The target is a DUF5615 domain-containing protein from Actinomycetota.

Target sequence: MRFLIDEMFPPVACVRLGELGHDAVHVRDRGVEACPDQDVAAVAAREGRVLVTENVKDFAAERDLVVVCVLKSRLPAQGMGPHLADLLDGWASANSQPYVGLHWPKTSG

Starting antibody Fv, numbered sequentially along each chain: VH: QVQLVQSGAEVKKPGASVKVSCKAFGYTFTNSNMHWVRQAPGQGLEWVGWIKPGGSATRYAQKFQGRVTMTRDTSISTAYMELSRLRSDDTAVYYCARPDISDDDVTVSWGQGTMVTVSS VL: DIQMTQSPSSVSASVGDRVTIACQASQYISNLLNWYQQRPGKAPQLLIYAASKLYSGVPSRFSGSGSGTDFTLTINSLQPEDFATYYCQQVRGTPLTFGGGTKLEIK

The two are predicted to dock like this:
């Protein structure tokens, strides 16, 4: 699956996602780190990527995006990047053709 | 420091199977994928596949699909790769490799390699 | 599958030379590329990850650059211990393919 990882998550998540067979990019790699949400959304839409973010309200009006909502408080502080990647891998396996809109993958268990 | 120690060299006939082991020391085996990579004599590196922590899932390169089986025994921190229906072109050094991906660092630990020779 | 084309296949150079090794991906891989050094009879060792980040303990004469599809490994002041074969590996997606390797021979 193709992902765009928002700035609040570690870029190293993309390394683990690649290991697991996904195409993941961090907003830093697209020059939209600390940019307005519409710039981040534009990258995701242009490249056909699932946006991964904690900031649900900022993307609620996006009608062309698949957005996966993950709270940092639900991830281990140590190794957050790898844990996020494993969560997304599990979600992707269960959601091979996700609907446009907001998704909340289960963070425990 | 993670150390990976592999089983010894094997000589096999065509059509046989081989099972190579890889034991991890100095770090928990259950938290990282174990990868297998082979290198034919005088040739480059070729990715064979990986097994997830706890052995719940595997991924194999297409050319090995149906002939390779990867397993783990977490109680002894050991991963295994079994390759069946061996051919002469399976002659290679087989490495286990373990990437460790943490907050701001990536490391890769390699086993010493296991030579598998397939000859009639 | 992502194919990795590595060039040159071999290079001869003198101590103190600057050597550049190229690696090209058949698809966009961002910066998800590792470089390895393999000495004769030894397992590979990580040199660089994320295209440009030096692994701990690697001498600063090694550097990596590139993003997308075109990547380079540079050794700025070649030392006798740098005699080895070098491999790139994409880590964007499975299968995690390697380049064909570059054998560096010291004159």
């Amino acid at each position: 699956m193709r992902f765009l990882i928002d700035e609040m998550f570690p870029p190293v998540a993309c390394v683990r996602l690649g290991e697991l067979g996904h195409d993941a990019v961090h907003v830093r790699d697209r020059g939209v780190e600390a940019c307005p949400d519409q710039d981040v959304a534009a990258v995701a839409a242009r490249e056909g990527r699932v946006l991964v973010t904690e900031n649900v309200k900022d993307f609620a009006a996006e009608r062309d995006l698949v957005v996966v909502c993950v709270l940092k408080s639900r991830l281990p502080a140590q190794g957050m990047g790898p844990h996020l990647a494993d969560l997304l891998d599990g979600w992707a396996s269960a959601n091979s053709q996700p609907y446009v809109g907001l998704h909340w993958p289960k963070t425990s268990g | 420091q993670v150390q990976l120690v592999q089983s010894g060299a094997e000589v096999k006939k065509p059509g046989a199977s081989v099972k190579v082991s890889c034991k991890a020391f100095g770090y928990t085996f259950t938290n990282s994928n174990m990868h297998w990579v082979r290198q034919a004599p005088g040739q480059g590196l070729e990715w064979v596949g990986w097994i997830k922590p706890g052995g719940s899932a595997t991924r194999y390169a297409q050319k090995f699909q149906g002939r390779v089986t990867m397993t783990r025994d977490t109680s002894i921190s050991t991963a295994y790769m079994e390759l069946s229906r061996l051919r002469s072109d399976d002659t290679a050094v087989y490495y286990c490799a373990r990437p460790d991906i943490s907050d701001d660092d990536v490391t890769v630990s390699w086993g010493q390699g296991t030579m598998v020779t397939v000859s009639s | 599958d992502i194919q990795m084309t590595q060039s040159p296949s071999s290079v001869s150079a003198s101590v103190g030379d600057r050597v550049t090794i190229a690696c090209q991906a058949s698809q966009y891989i961002s910066n998800l590329l590792n470089w390895y050094q393999q000495r004769p009879g030894k397992a590979p060792q990580l040199l660089i990850y994320a295209a440009s980040k030096l692994y701990s303990g690697v001498p600063s004469r090694f550097s990596g650059s590139g993003s997308g599809t075109d990547f380079t490994l540079t050794i700025n002041s070649l030392q006798p211990e740098d005699f080895a074969t070098y491999y790139c590996q994409q880590v964007r997606g499975t299968p995690l393919t390697f380049g064909g390797g570059t054998k560096l021979e010291i004159k």

All structures and changes in binding described here are computed predictions, and none is confirmed by measurement.

What happens if the starting design takes the swaps VL Val91Lys and VL Arg92Ala? It becomes a poorer predicted binder, so the original remains the current lead. In CDR-L3, VL Val91 grazes the target's Val15, Gly18 and Glu19, while VL Arg92 forms a salt bridge with target Asp23. Alanine cannot keep that bridge, and lysine may be awkward to bury, but the variant has no reliable bound structure to check either idea against.

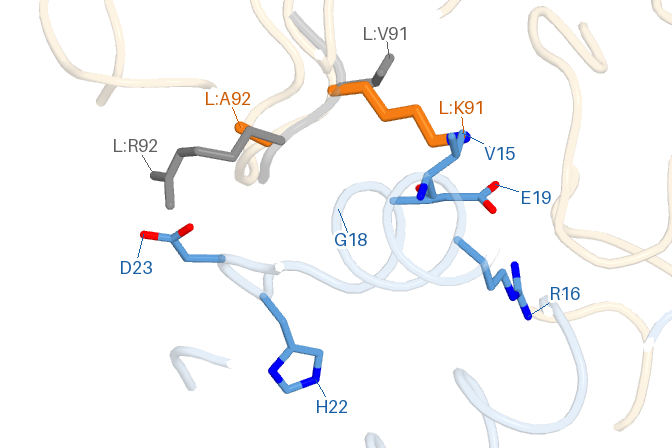
VL Val91Lys and Arg92Ala are overlaid on the earlier pose, with old side chains gray, new ones orange, and target residues including Val15, Glu19 and Asp23 blue. In every panel, a dashed line is a polar contact in that particular model; the description keeps to bonds found in a majority of the models.

How does VH Lys52Tyr fare together with VL Leu32Val? The modelled interaction gets weaker, and neither swap is kept. VH Lys52 in CDR-H2 pairs its charge with target Asp89, and VL Leu32 in CDR-L1 rests against target Cys14 and Val15. The new contacts are uncertain, but tyrosine lacks the charge and valine has a shorter reach, so either could contribute.

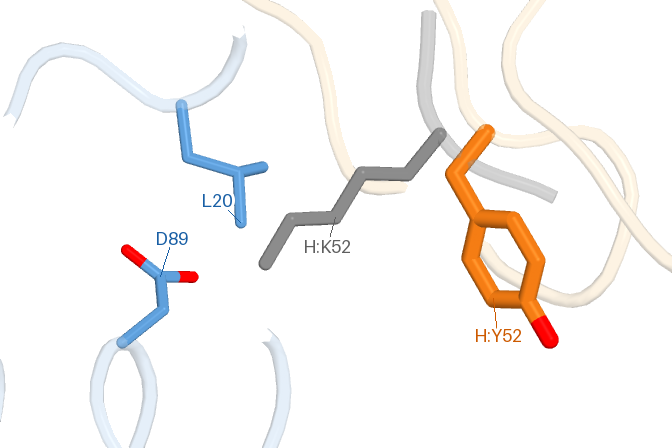
VH Lys52Tyr is laid onto the earlier pose beside target Leu20 and Asp89.

What about VH Arg59Gln with VL Asn31His? This pair scores below the current lead in predicted binding. VH Arg59 in CDR-H2 hydrogen-bonds to the backbone of target Leu20, whereas VL Asn31 in CDR-L1 only brushes target Asp29. The shorter glutamine may fail to reach that backbone, though the variant cannot be placed firmly enough to tell.

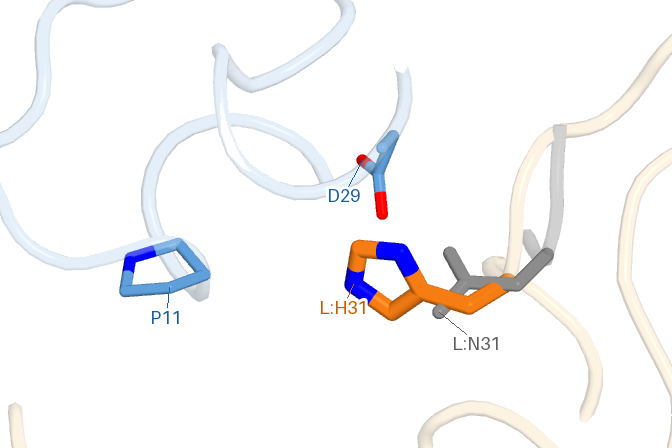
VL Asn31His is shown with target Pro11 and Asp29.

Where does a step combining VH Asp103Gln, VL Arg92Thr and VL Gly93Asn leave the design? The result is a poorer predicted binder. VH Asp103 in CDR-H3 hydrogen-bonds to the backbone of target Gly79, and VL Gly93 in CDR-L3 lies lightly against target Gly18 and Gly21. No dependable pose emerges. Threonine gives up the charge that pairs with target Asp23, and asparagine might crowd a spot where glycine needs little room.

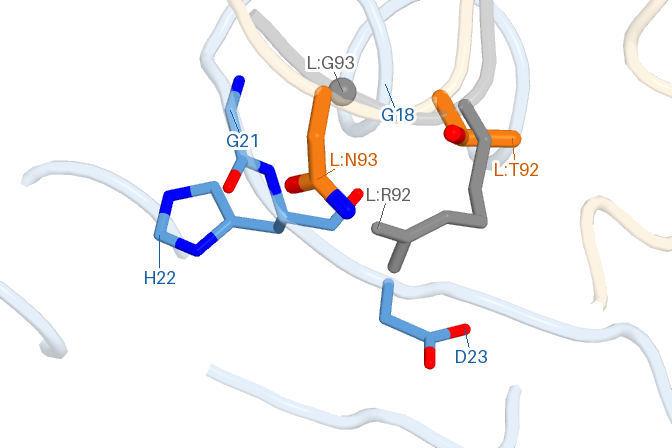
VL Arg92Thr and Gly93Asn are superimposed on the earlier pose near target Gly18, Gly21 and Asp23.

What comes of VH Arg59Ile, VL Ser30Tyr and VL Thr94His? Together they weaken the modelled interaction. Isoleucine's side chain cannot replace the hydrogen bond to target Leu20. VL Ser30 in CDR-L1 skims target Val25 and Asp29, and VL Thr94 in CDR-L3 skims target Gly18, Glu19 and Gly21. Both become bulkier rings whose placement is unresolved, so the cause stays open.

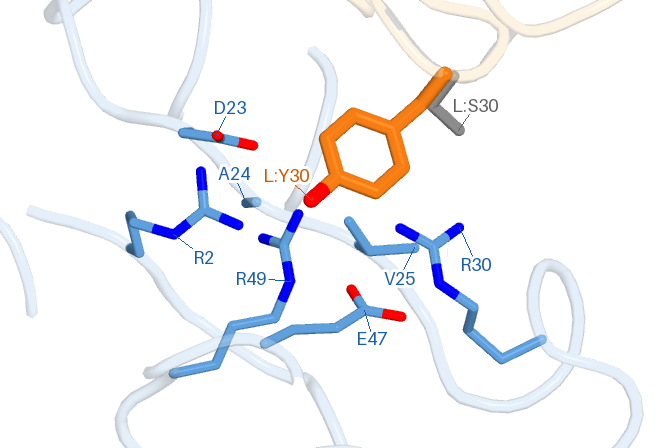
VL Ser30Tyr is overlaid on the earlier pose among target residues including Asp23, Val25 and Arg30.

How does the design respond to VH Asp103Met, VL Ser30Asn and VL Leu96His? Its predicted binding scores below that of the current lead. Methionine lacks the oxygens with which aspartate bonds to the backbone of target Gly79, a plausible cost. The other swaps alter faint contacts, including those of VL Leu96 in CDR-L3 with target Gly18 and Glu19. Where the new side chains settle is unclear.

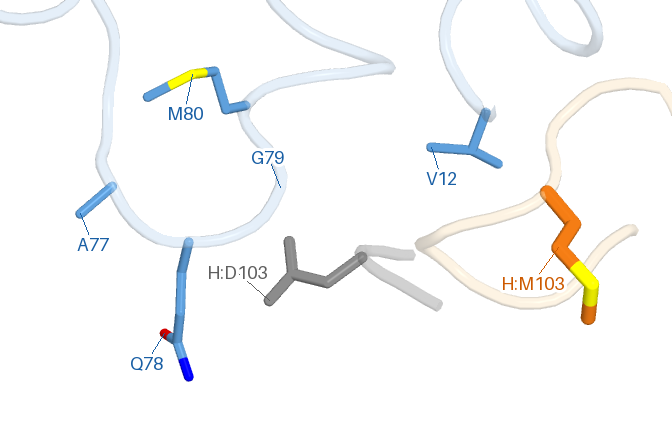
VH Asp103Met is laid onto the earlier pose by target Gln78, Gly79 and Met80.

What follows from VH Asn33Val, VH Asp103Ser and VL Arg92Ala? The variant is a poorer predicted binder. VH Asn33 in CDR-H1 hydrogen-bonds to target Arg16 and sits against Glu19, and valine has no polar group for that bond. The same step replaces the partners of target Gly79 and Asp23. Several polar links may therefore go at once, although no trustworthy structure shows it.

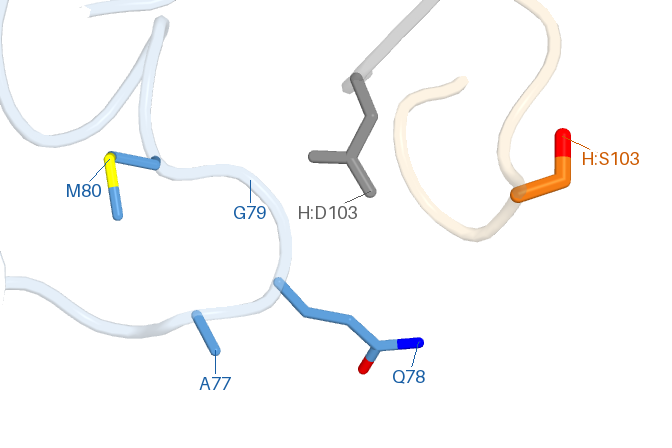
VH Asp103Ser is superimposed on the earlier pose alongside target Ala77 through Met80.

What do the swaps VL Leu32Asp, VL Val91Leu and VL Gly93Leu do? The modelled interaction gets weaker. Aspartate would bring a charge to the nonpolar patch at target Cys14 and Val15, where shedding its water is likely to be costly. The leucines add bulk at CDR-L3 positions that make only glancing contact. With the geometry unsettled, no single swap can take the blame.

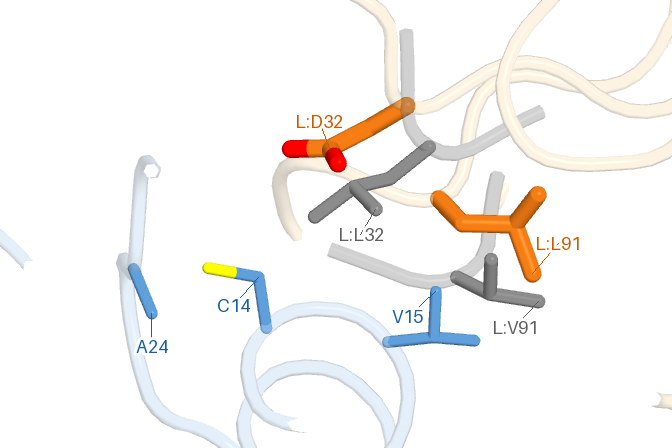
VL Leu32Asp and Val91Leu appear with target Cys14, Val15 and Ala24.

And what of VH Trp50Ser, VH Val106Pro and VL Arg92Leu? In the prediction, they score below the current lead, still the starting design. VH Trp50 in CDR-H2 leans on target Leu20 and hydrogen-bonds to the backbone of Glu19, a double role that serine is probably too small to fill. Proline could reshape CDR-H3 where VH Val106 brushes target Val12 and Val15, and leucine cannot form the salt bridge to target Asp23. These are inferences, as the variant's placement is uncertain.

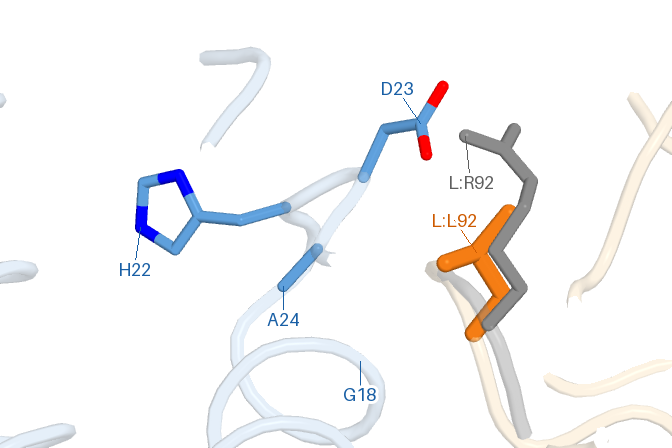
VL Arg92Leu is overlaid on the earlier pose near target His22, Asp23 and Ala24.

How does VL Leu32Tyr fare together with VL Thr94Ile? This design is a better predicted binder and becomes the current lead, carrying both swaps forward. VL Tyr32 keeps leucine's contact with target Cys14 and Val15 and adds a hydrogen bond to target Asp29. A ring tipped with a hydroxyl seems well suited to a nonpolar patch bordered by an acid, offering reach that valine and aspartate lack.

VL Ile94 settles against target Gly21, which threonine only grazed, and the unchanged VL Arg92 gains a hydrogen bond to the backbone of target Ala24. Because the swaps arrive together, the credit belongs to the pair.

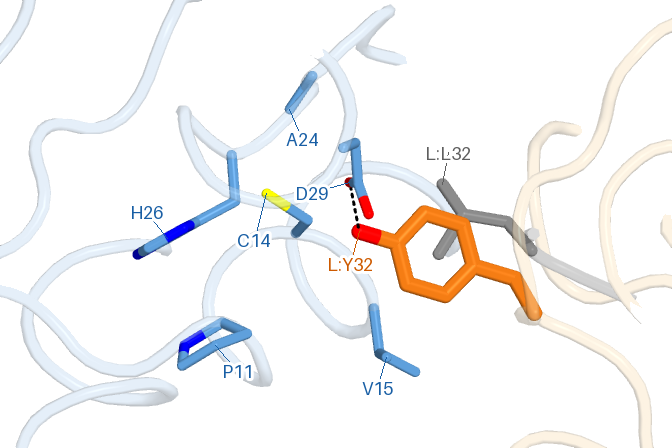
VL Leu32Tyr is shown among target residues including Cys14, Val15 and Asp29.

What happens when this lead takes VH Pro99Leu and VL Val91Leu? The modelled interaction gets far weaker, and the pair is dropped. In the current lead, VH Pro99 in CDR-H3 just reaches target Glu19, and VL Val91 just reaches target Val15. Leucines might seem able to fill both gaps, but no reliable bound arrangement results. Such light original contacts do not explain so large a loss.

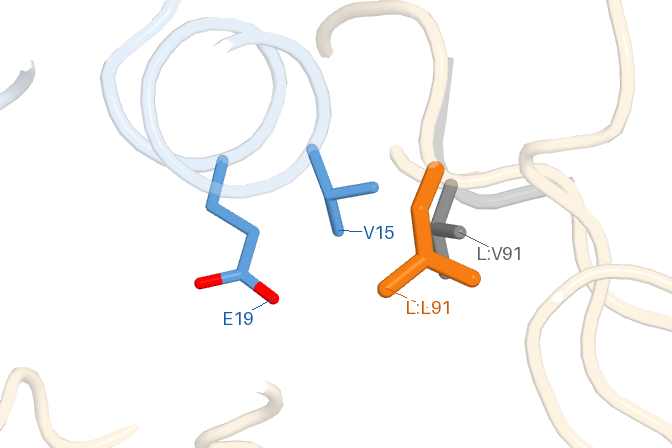
VL Val91Leu appears beside target Val15 and Glu19.

What if VL Val91Leu is paired with VH Asp100Phe? This variant scores far below the current lead in predicted binding. VH Asp100 in CDR-H3 has no persistent contact with the target, so no obvious interface bond is removed. Trading a charge for an aromatic ring could alter the loop's shape, but the new pose is too uncertain to say.

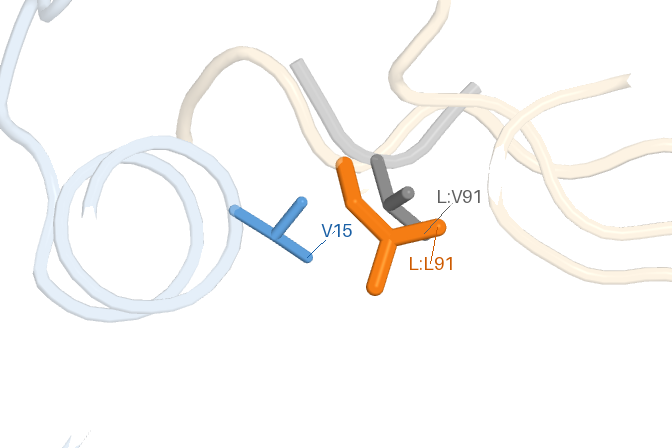
VL Val91Leu is drawn with target Val15.

How do VH Pro53His, VH Pro99Leu and VL Val91Leu behave together? They make a much poorer predicted binder. VH Pro53 in CDR-H2 does not steadily touch the target, and the other positions only skim target Glu19 and Val15. Proline restricts the backbone, so removing it from two loops might loosen them, though there is no firm structure to support that reading.

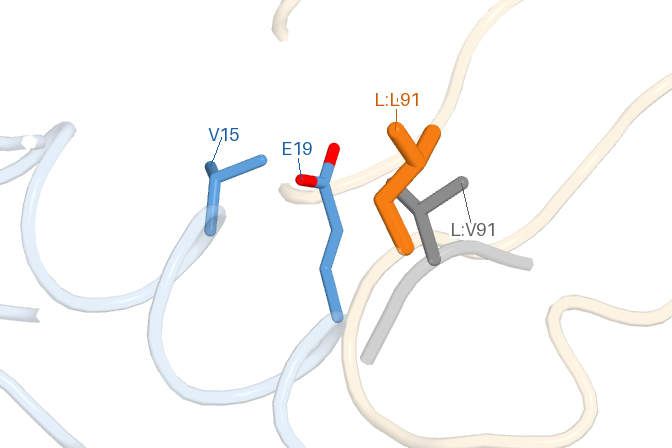
Target Val15 and Glu19 are shown with VL Val91Leu.

What is the effect of VH Trp50Ile with VH Ile101Leu? The modelled interaction gets weaker, so the current lead stands. VH Ile50 touches target Glu19 but lacks tryptophan's hydrogen bond to that residue's backbone and its contact with Leu20. In CDR-H3, VH Ile101 lies against target Arg16 and Pro82, while leucine keeps Arg16 and trades Pro82 for Val12 and Val15.

The neighbours shift too. VH Asn33 moves its hydrogen bond from target Arg16 to Glu19, and VH Asp103 loses its bond to the backbone of target Gly79. VH Lys52 gains contact with target Leu20, and VH Arg59 regains a bond to that residue's backbone, but these apparently do not compensate. Even swaps among hydrophobic residues can rearrange the surrounding polar network.

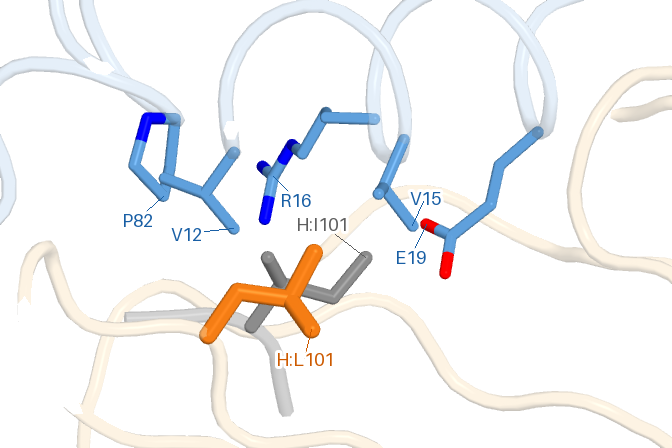
VH Ile101Leu is shown among target Val12, Val15, Arg16, Glu19 and Pro82.

Where do VH Asn33Val and VH Met34Ala take the design? Predicted binding scores far below that of the current lead. Valine again removes the side-chain group that bonds to target Arg16. Its CDR-H1 neighbour VH Met34 makes no lasting target contact, but this position usually points into the antibody core, so alanine may leave the loop less supported. Without a dependable pose, both explanations are tentative.

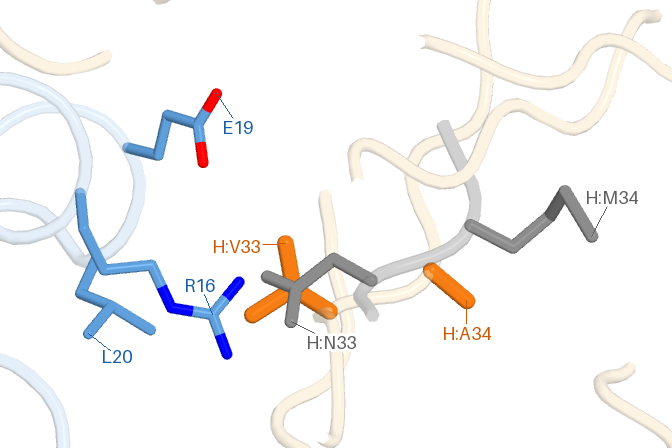
VH Asn33Val and Met34Ala appear with target Arg16, Glu19 and Leu20.

What comes of a step with VH Trp50Tyr, VH Asp103Ser and VL Arg92Gln? It gives a much poorer predicted binder. In the current lead, VH Trp50 bonds to the target backbone at Glu19, VH Asp103 at Gly79, Met80 and Gly81, and VL Arg92 at Ala24, alongside its salt bridge to target Asp23. The replacements can all form hydrogen bonds, though their actual contacts are unresolved. The loss suggests that reach, shape or charge matters as well.

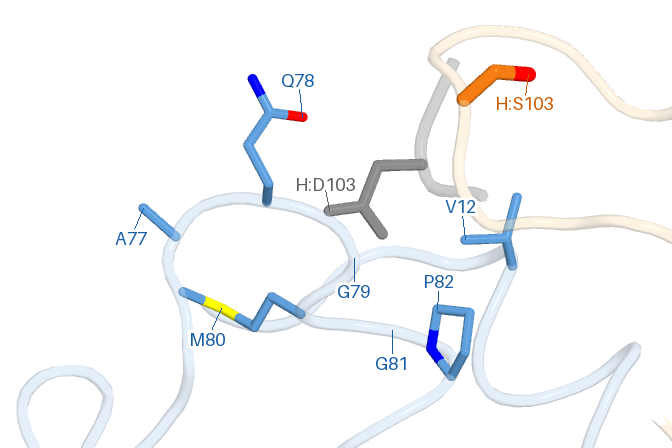
VH Asp103Ser is laid onto the earlier pose near target residues including Gly79, Met80 and Gly81.

How do VH Pro99Leu, VH Asp100Phe and VL Val91Leu behave together? The modelled interaction gets far stronger, and all three swaps pass into the current lead. VH Leu99 now presses against target Glu19 and VL Leu91 against target Val15, firming up previously marginal contacts. VL Tyr28 in CDR-L1 gains contact with target Asp29, while VH Lys52 comes near the like charge of target Arg16, a possible cost.

VH Phe100 has no steady target contact, yet it is all that separates this design from the much poorer predicted binder with just the two leucines. Likewise, the earlier variant lacking only VH Leu99 scores far lower. The adjacent VH swaps thus appear to depend on each other, perhaps by reshaping CDR-H3 so that both leucines fit, although the contacts alone do not explain it. No variant isolates the contribution of VL Leu91.

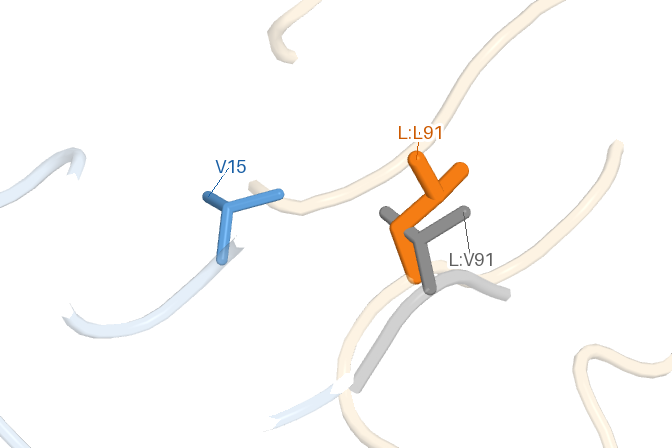
VL Val91Leu is shown next to target Val15.

This design is the best overall and a far better predicted binder than the start. It carries VH Pro99Leu and Asp100Phe with VL Leu32Tyr, Val91Leu and Thr94Ile.

Final sequence: VH: QVQLVQSGAEVKKPGASVKVSCKAFGYTFTNSNMHWVRQAPGQGLEWVGWIKPGGSATRYAQKFQGRVTMTRDTSISTAYMELSRLRSDDTAVYYCARLFISDDDVTVSWGQGTMVTVSS VL: DIQMTQSPSSVSASVGDRVTIACQASQYISNYLNWYQQRPGKAPQLLIYAASKLYSGVPSRFSGSGSGTDFTLTINSLQPEDFATYYCQQLRGIPLTFGGGTKLEIK

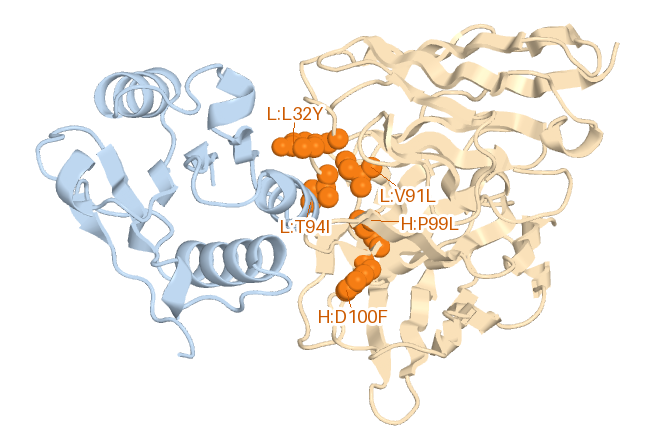
The whole final complex has the target in pale blue and the binder in pale orange, with side chains that differ from the start as orange spheres.

The predictions favor a binder that covers the target helix from Cys14 to Leu20, and the adjoining Gly21, with nonpolar and aromatic side chains. VH Leu99, VH Ile101, VL Leu91 and VL Ile94 supply the aliphatic surface. VH Trp50 and VL Tyr32 add rings that also hydrogen-bond, to the target's Glu19 backbone and Asp29 respectively.

Around that surface, they favor well-matched polar partners: VH Asn33 for target Arg16, VH His35 for target Glu19, VL Ser30 for target Asp29, and the carboxylate of VH Asp103 for the target backbone from Gly79 to Gly81. Positive charges at VH Lys52 and VL Arg92 pair with target Asp89 and Asp23, despite lying near target Arg16 and Arg49.

They disfavor designs that remove those charges, replace VH Asn33, Trp50 or Asp103, or put a short or acidic side chain at VL position 32, though each warning rests on swaps made in combination. Alongside VL Leu91, they favor VH Leu99 and Phe100 only together, so a swap that appears in a poorer predicted binder can still belong in a better one.